The target was a bacterial acyl carrier protein.

Target sequence: MSDIVPKIRQFIFDNFLFDAGEEDLGNDDSFLEQGVIDSTGVLELVEWLEETFDIKVEDEELVPENLDSVNLLARFITGKTS

Starting antibody Fv, with the heavy and light chains each numbered sequentially: VH: EVQLQESGPSLVKPSQTLSLTCSVTGDSSAFDHGSWIRKFPGNKLEYMGYISKNSRTYYHPSLKSRISITRDTSKNQHYLQLSSVTTEDTATYYCANARLDYWGEGTLVTVSA VL: DIVLTQSPATLSVTPGDSVSLSCRASQSIGKFLHWYQQKSHESPRLLIKYASESISGIPSRFSGSGSGTDFTLSINSVETEDFGMYFCQQAYLVPLTFGGGTKLEIK

All structures and binding effects described here were computed, and experiments would be needed to confirm them.

The first design, light L93F, was computed to be flat for binding relative to the starting sequence. Light L93 rested against target P64. The larger phenylalanine kept that contact and also reached target L32, V42, L62 and V63. This hydrophobic patch evidently had room for a ring, but the added contacts brought no clear benefit, and leucine was retained.

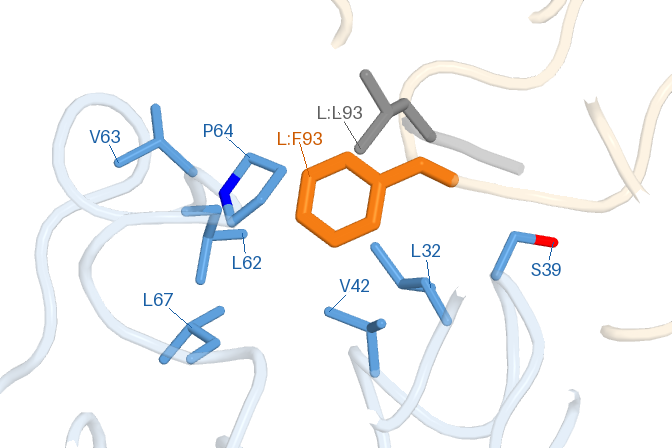
Light L93F beside target L32, V42, L62, V63 and P64, with the old side chain in gray, the new one in orange and target residues in blue. Throughout, dashed lines are the polar contacts of just the one model drawn; the description keeps to bonds found in a majority of the models.

The design combining heavy S52R and light L93E was predicted to bind far less strongly than the parent sequence. Heavy S52 had hydrogen-bonded to target E47, and light L93 had met target P64. The variant could not be placed reliably on the target, so its new contacts were unknown. Arginine may have been too bulky for the serine's site, or glutamate may have suited the nonpolar patch poorly. The two effects could not be separated, and neither swap was kept.

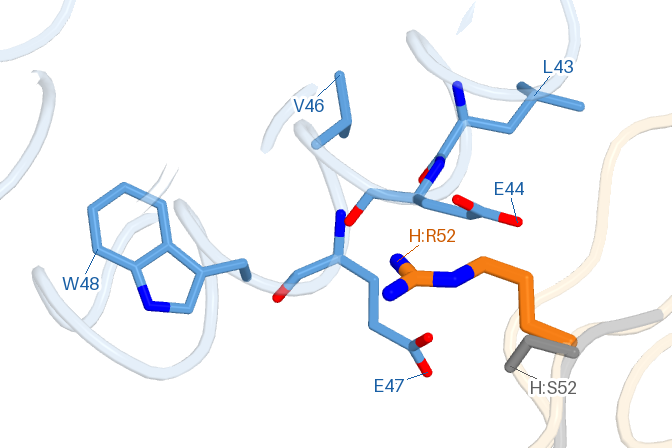
Heavy S52R, laid onto the parent's pose, near target L43, E44, V46, E47 and W48.

With heavy Y58V, predicted affinity decreased sharply relative to the parent sequence. The tyrosine had lain across target L43, D59 and L62, and no dependable binding pose emerged without it. Valine is hydrophobic but much shorter, and probably could not cover the same surface. This single swap pointed to heavy Y58 as a main support of the interface, and the tyrosine stayed.

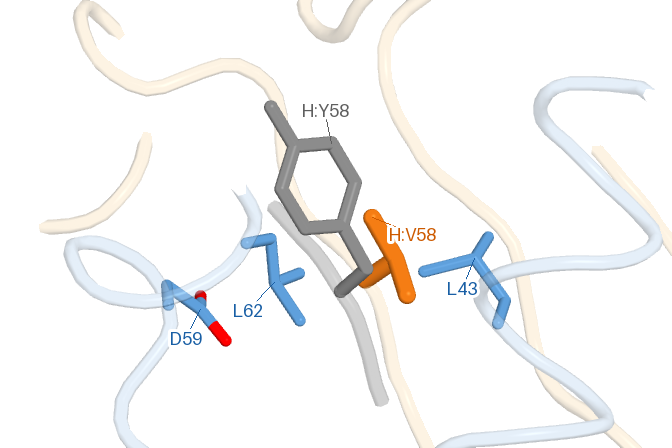
Heavy Y58V, laid onto the parent's pose, with target L43, D59 and L62.

Against the parent sequence, light K31Q tied on predicted affinity. The lysine only grazed target G35, and the glutamine made no lasting contact. Although the target is acidic, this lysine had formed no salt bridge, which may explain why its charge was dispensable. The swap was not adopted.

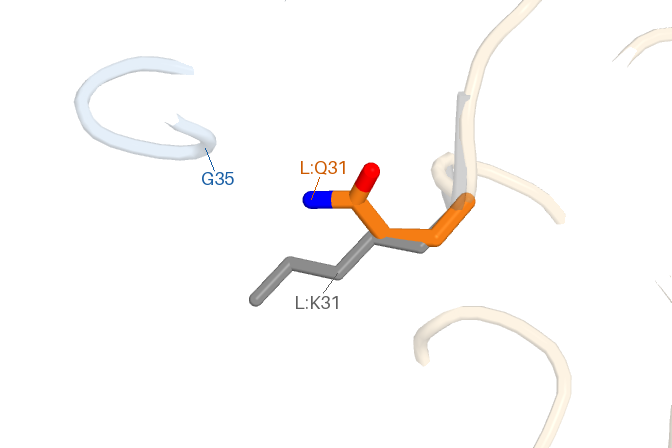
Light K31Q near target G35.

The modelled affinity of the light L93V design decreased. Valine gave up the contact with target P64 and only brushed target S39. Leucine and phenylalanine had both reached the proline, so hydrophobic character apparently had to come with sufficient length. The parent sequence was unchanged.

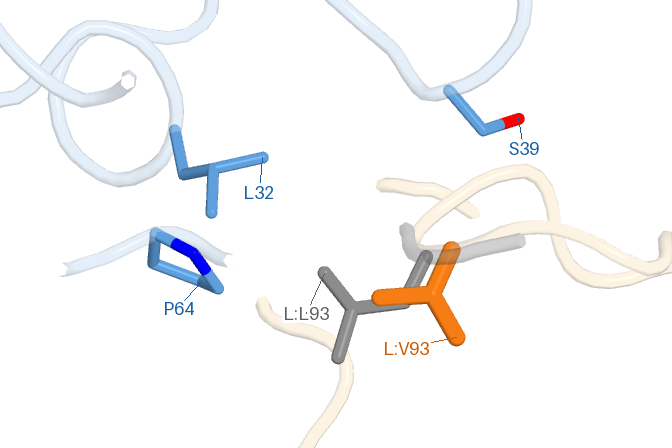
Light L93V with target L32, S39 and P64.

Heavy R56N and heavy Y58K were tried together, and binding dropped steeply in the model. In the parent sequence, heavy R56 lay against target E47 and E50, formed a salt bridge with E50 and hydrogen-bonded to the backbone of target V57. The design surrendered that arginine along with the ring covering target L43, D59 and L62, and its position on the target was left uncertain. Given the result for heavy Y58V, losing the ring may have been enough, so the cost of heavy R56N could not be judged. Both swaps were discarded.

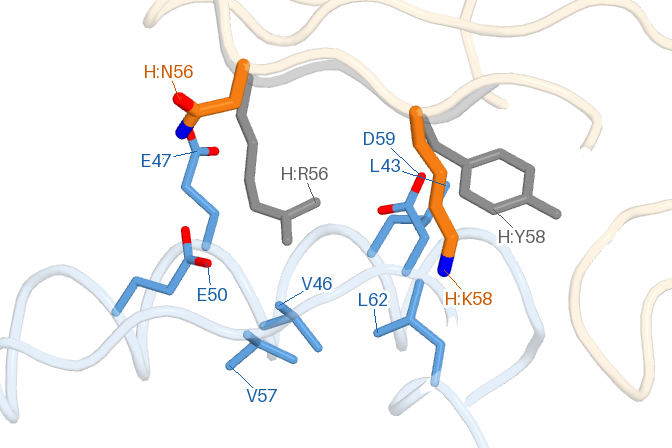
Heavy R56N and Y58K, laid onto the parent's pose, with target L43, E47, E50, V57, D59 and L62.

Light L93S was computed to be negative for binding compared with the parent sequence. Like valine, serine lost target P64 and made only a glancing contact with target S39. A backbone hydrogen bond appeared elsewhere, between heavy N54 and target E47, but did not make up the difference. The result again suggested that a short side chain left the hydrophobic patch uncovered, and leucine remained.

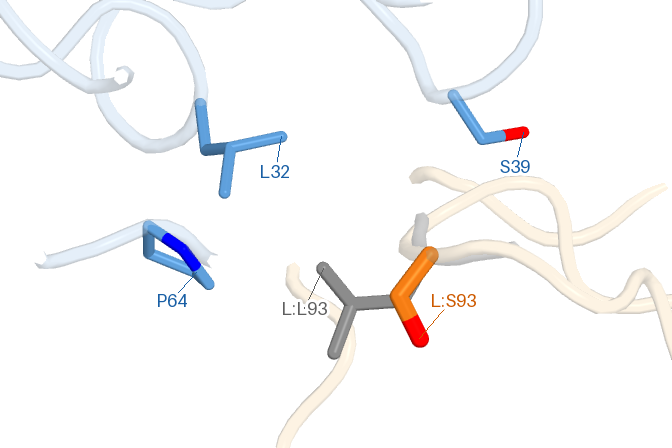
Light L93S with target L32, S39 and P64.

The design with heavy Y50R and light Y92Q was expected to bind much more weakly than the parent sequence. The arginine still met target L43, as heavy Y50 had. The glutamine lost the contact that light Y92 had made with target L32, although its backbone hydrogen-bonded to that of target S39. Elsewhere, heavy H33 gained a hydrogen bond to target E47 and heavy R56 a salt bridge with target D59, while heavy N54 lost its hydrogen bond to E47 and both N54 and R56 stopped resting against it. The new polar contacts seemed a poor exchange for two aromatic rings against leucines, though neither swap was tested alone. Neither was carried forward.

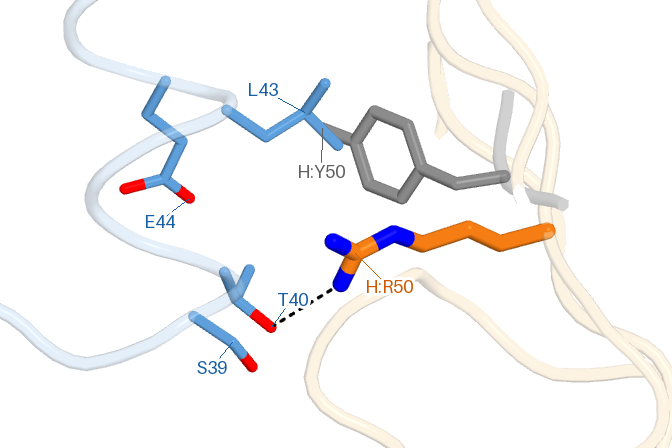
Heavy Y50R with target S39, T40, L43 and E44.

With heavy H33N and heavy N54K, predicted affinity increased relative to the parent sequence. Heavy N54 had hydrogen-bonded to target E47 and E51, whereas the lysine lay along both glutamates and formed a salt bridge with E51. At heavy 33, marginal contacts with target E44 and E47 narrowed to a marginal one with E44. A long, positive side chain was a plausible match for this acidic stretch of helix, but the gain could be credited only to the pair. This design became the parent sequence.

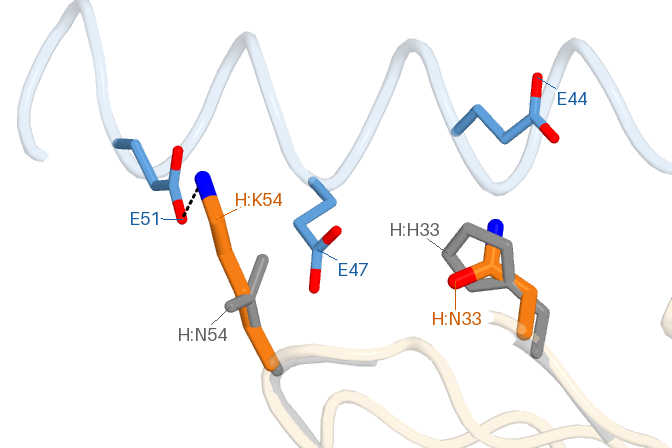
Heavy N54K and H33N with target E44, E47 and E51.

Against the new parent sequence, light I29V was level on computed affinity. Neither residue held a contact with the target. Light V94 lost a contact with target S39 at no evident cost, and isoleucine was retained.

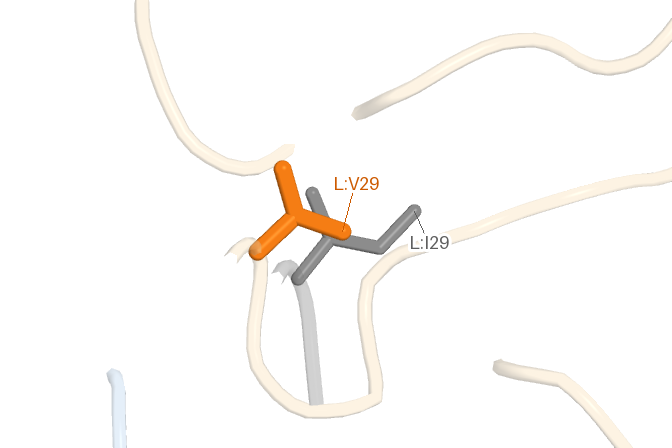
Light I29V, with no target residue close enough to be drawn.

The predicted affinity of the light L93D design fell by a wide margin. The leucine's contact with target P64 gave way to a complex that could not be modelled with confidence. Aspartate is short, like the valine and serine tried earlier, and also brings a negative charge to a nonpolar patch on an acidic protein. That combination could explain the larger loss, and it hinted that glutamate at this position had contributed to the earlier drop with heavy S52R. The swap was rejected.

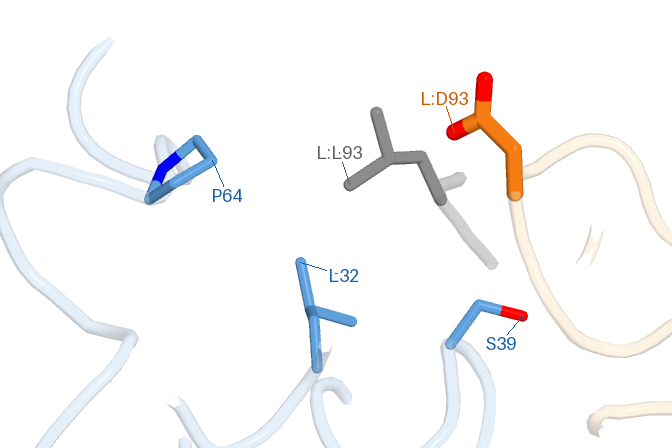
Light L93D with target L32, S39 and P64.

When heavy R56K and light Y50R were tried together, modelled binding dropped. The lysine preserved the salt bridge with target E50 and the contact with target E47, but lost the hydrogen bond to the target V57 backbone and sat close to the like charge of target K56. The light-chain arginine only skimmed target G35 and D38, whereas light Y50 had hydrogen-bonded to D38. Each swap thus removed a hydrogen bond, and either could have caused the decline. Positive charge near acidic residues was apparently not sufficient in itself, and the parent sequence stood.

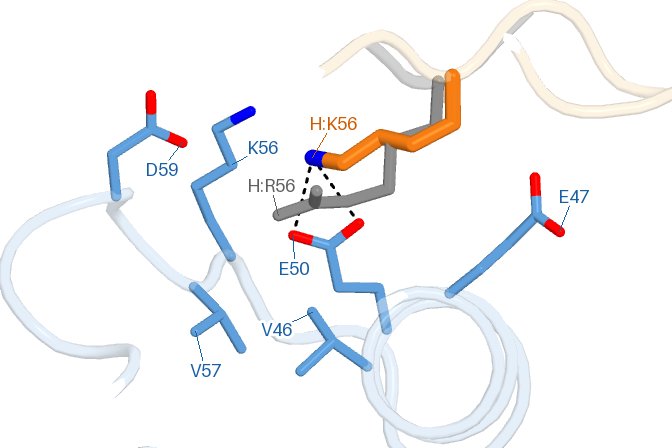
Heavy R56K with target E47, E50, K56 and V57.

Light F32L was computed to be positive for binding relative to the parent sequence. The phenylalanine had touched target L32, G35, I37 and D38, while the leucine kept only target L32 and D38. A smaller, more flexible side chain may have fitted more comfortably against this loop, although the contacts alone did not explain the gain. The swap was carried into the parent sequence.

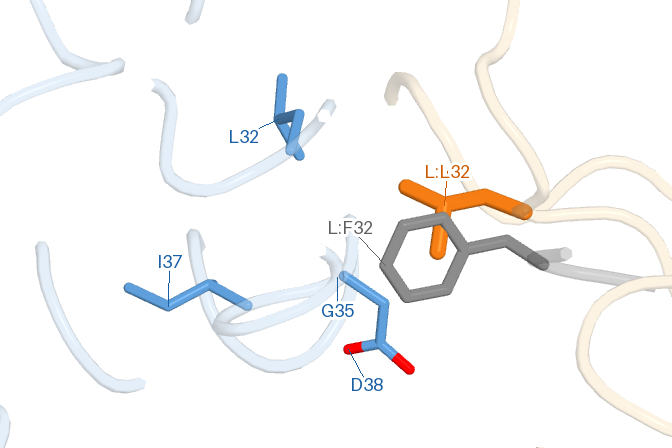
Light F32L with target L32, G35, I37 and D38.

The light I55V design was predicted to bind about as strongly as the parent sequence. This position in CDR-L2 made no sustained target contact with either side chain, so removing one methyl group probably mattered little. The swap was not kept.

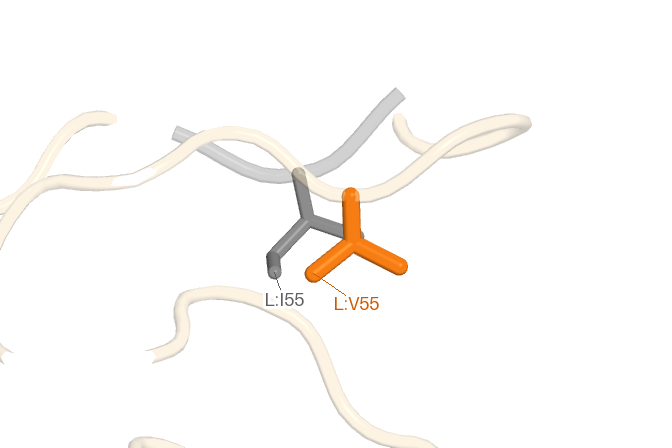
Light I55V, with no target residue near enough to be shown.

With heavy S28T, expected affinity matched that of the parent sequence. Neither serine nor threonine engaged the target from this CDR-H1 position, consistent with a conservative change outside the contact surface. Serine was retained.

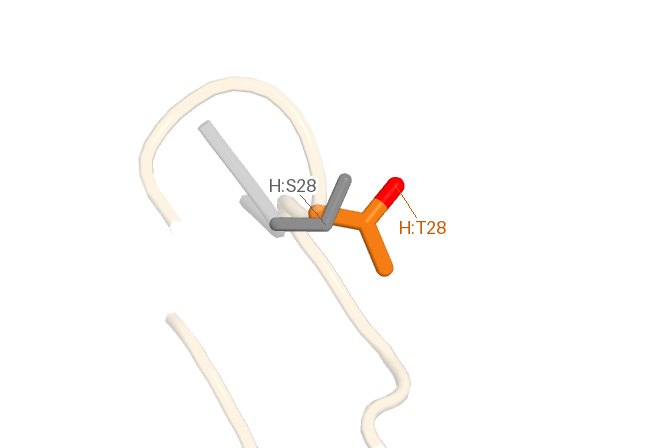
Heavy S28T, with no target residue within drawing range.

Against the parent sequence, the design with heavy K54Y and light L32I lost heavily on predicted affinity. The tyrosine touched target E47 and made a backbone hydrogen bond with it, but the salt bridge with target E51 was gone. The isoleucine still met target L32 and D38, yet the surrounding contacts shifted. Heavy R99 lost its salt bridge with target D38 and its contact with target T40, and light Y50 lost its hydrogen bond to D38. In exchange, light H34 hydrogen-bonded to D38, light A91 rested against it and light Y50 met target G35. Losing two salt bridges offered a likely explanation, and isoleucine's branching near the backbone may have disturbed the D38 site, but neither swap was isolated. Both were dropped.

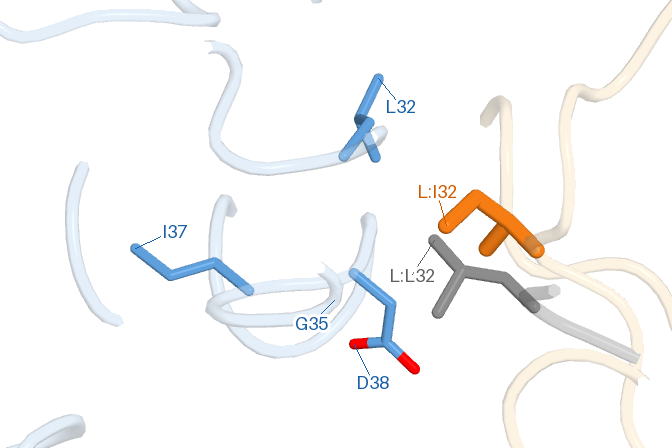
Light L32I with target L32, G35, I37 and D38.

The modelled affinity of the light P95L design increased. Neither proline nor leucine made a steady contact with the target, but the neighboring light V94 gained one with target V42. The effect was probably indirect, with removal of the proline's backbone constraint letting CDR-L3 settle against the hydrophobic surface. The swap was kept.

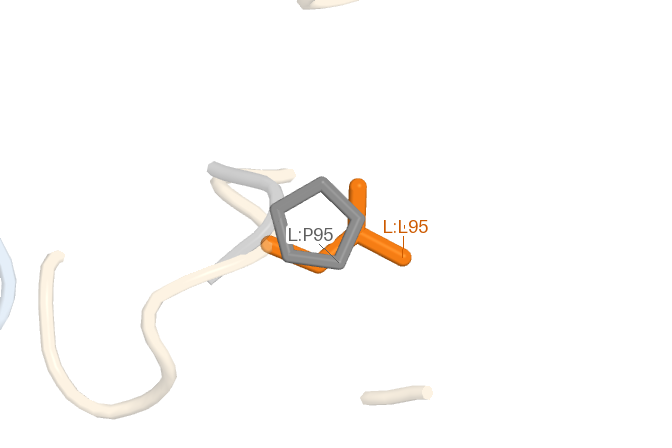
Light P95L, with no target residue close enough to appear.

This last design was the best overall. It carried heavy H33N, heavy N54K, light F32L and light P95L, had a confidently modelled interface, and was predicted to bind far more strongly than the starting antibody.

Final sequence: VH: EVQLQESGPSLVKPSQTLSLTCSVTGDSSAFDNGSWIRKFPGNKLEYMGYISKKSRTYYHPSLKSRISITRDTSKNQHYLQLSSVTTEDTATYYCANARLDYWGEGTLVTVSA VL: DIVLTQSPATLSVTPGDSVSLSCRASQSIGKLLHWYQQKSHESPRLLIKYASESISGIPSRFSGSGSGTDFTLSINSVETEDFGMYFCQQAYLVLLTFGGGTKLEIK

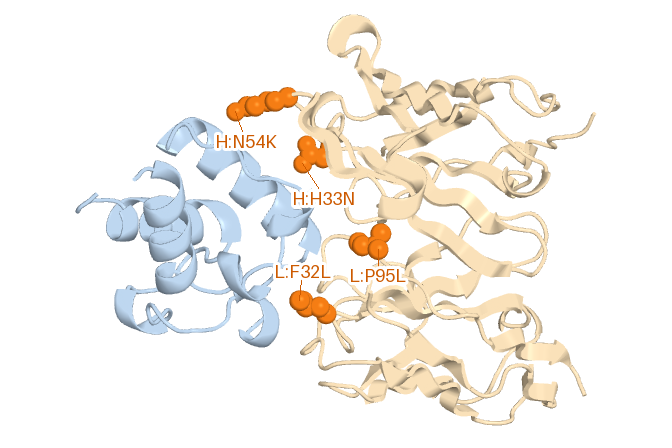
The whole final complex, with the target in pale blue, the binder in pale orange and side chains that differ from the start as orange spheres.

Overall, the predictions favored a binder that covered the target's hydrophobic surface and paired with the acidic residues around it. Target L32, V42, L43, L62 and P64 were met by aromatic rings at heavy Y50, heavy Y58 and light Y92, and by aliphatic side chains at light L32, L93 and V94. Single swaps supported a large ring at heavy 58, a nonpolar side chain long enough to reach target P64 at light 93, leucine over phenylalanine at light 32, and leucine over proline at light 95.

On the acidic side, the favored design placed salt bridges from heavy K54 to target E51, heavy R56 to target E50, heavy K64 to target D59, and heavy R99 to target D38 and E44. Hydrogen bonds joined heavy N33 to target E44, heavy S52 to target E47, heavy R56 to the target V57 backbone, light Y50 to target D38, light A91 to target S39, and light Y92 to target E33. These assignments rested on the modelled contacts and on paired swaps, so their individual weights were less certain.

The predictions disfavored short or acidic residues at light 93, a small side chain at heavy 58, and designs that traded interface tyrosines or established hydrogen bonds for extra positive charge. Conservative swaps at light 29, light 55 and heavy 28, and removal of the charge at light 31, offered no predicted advantage.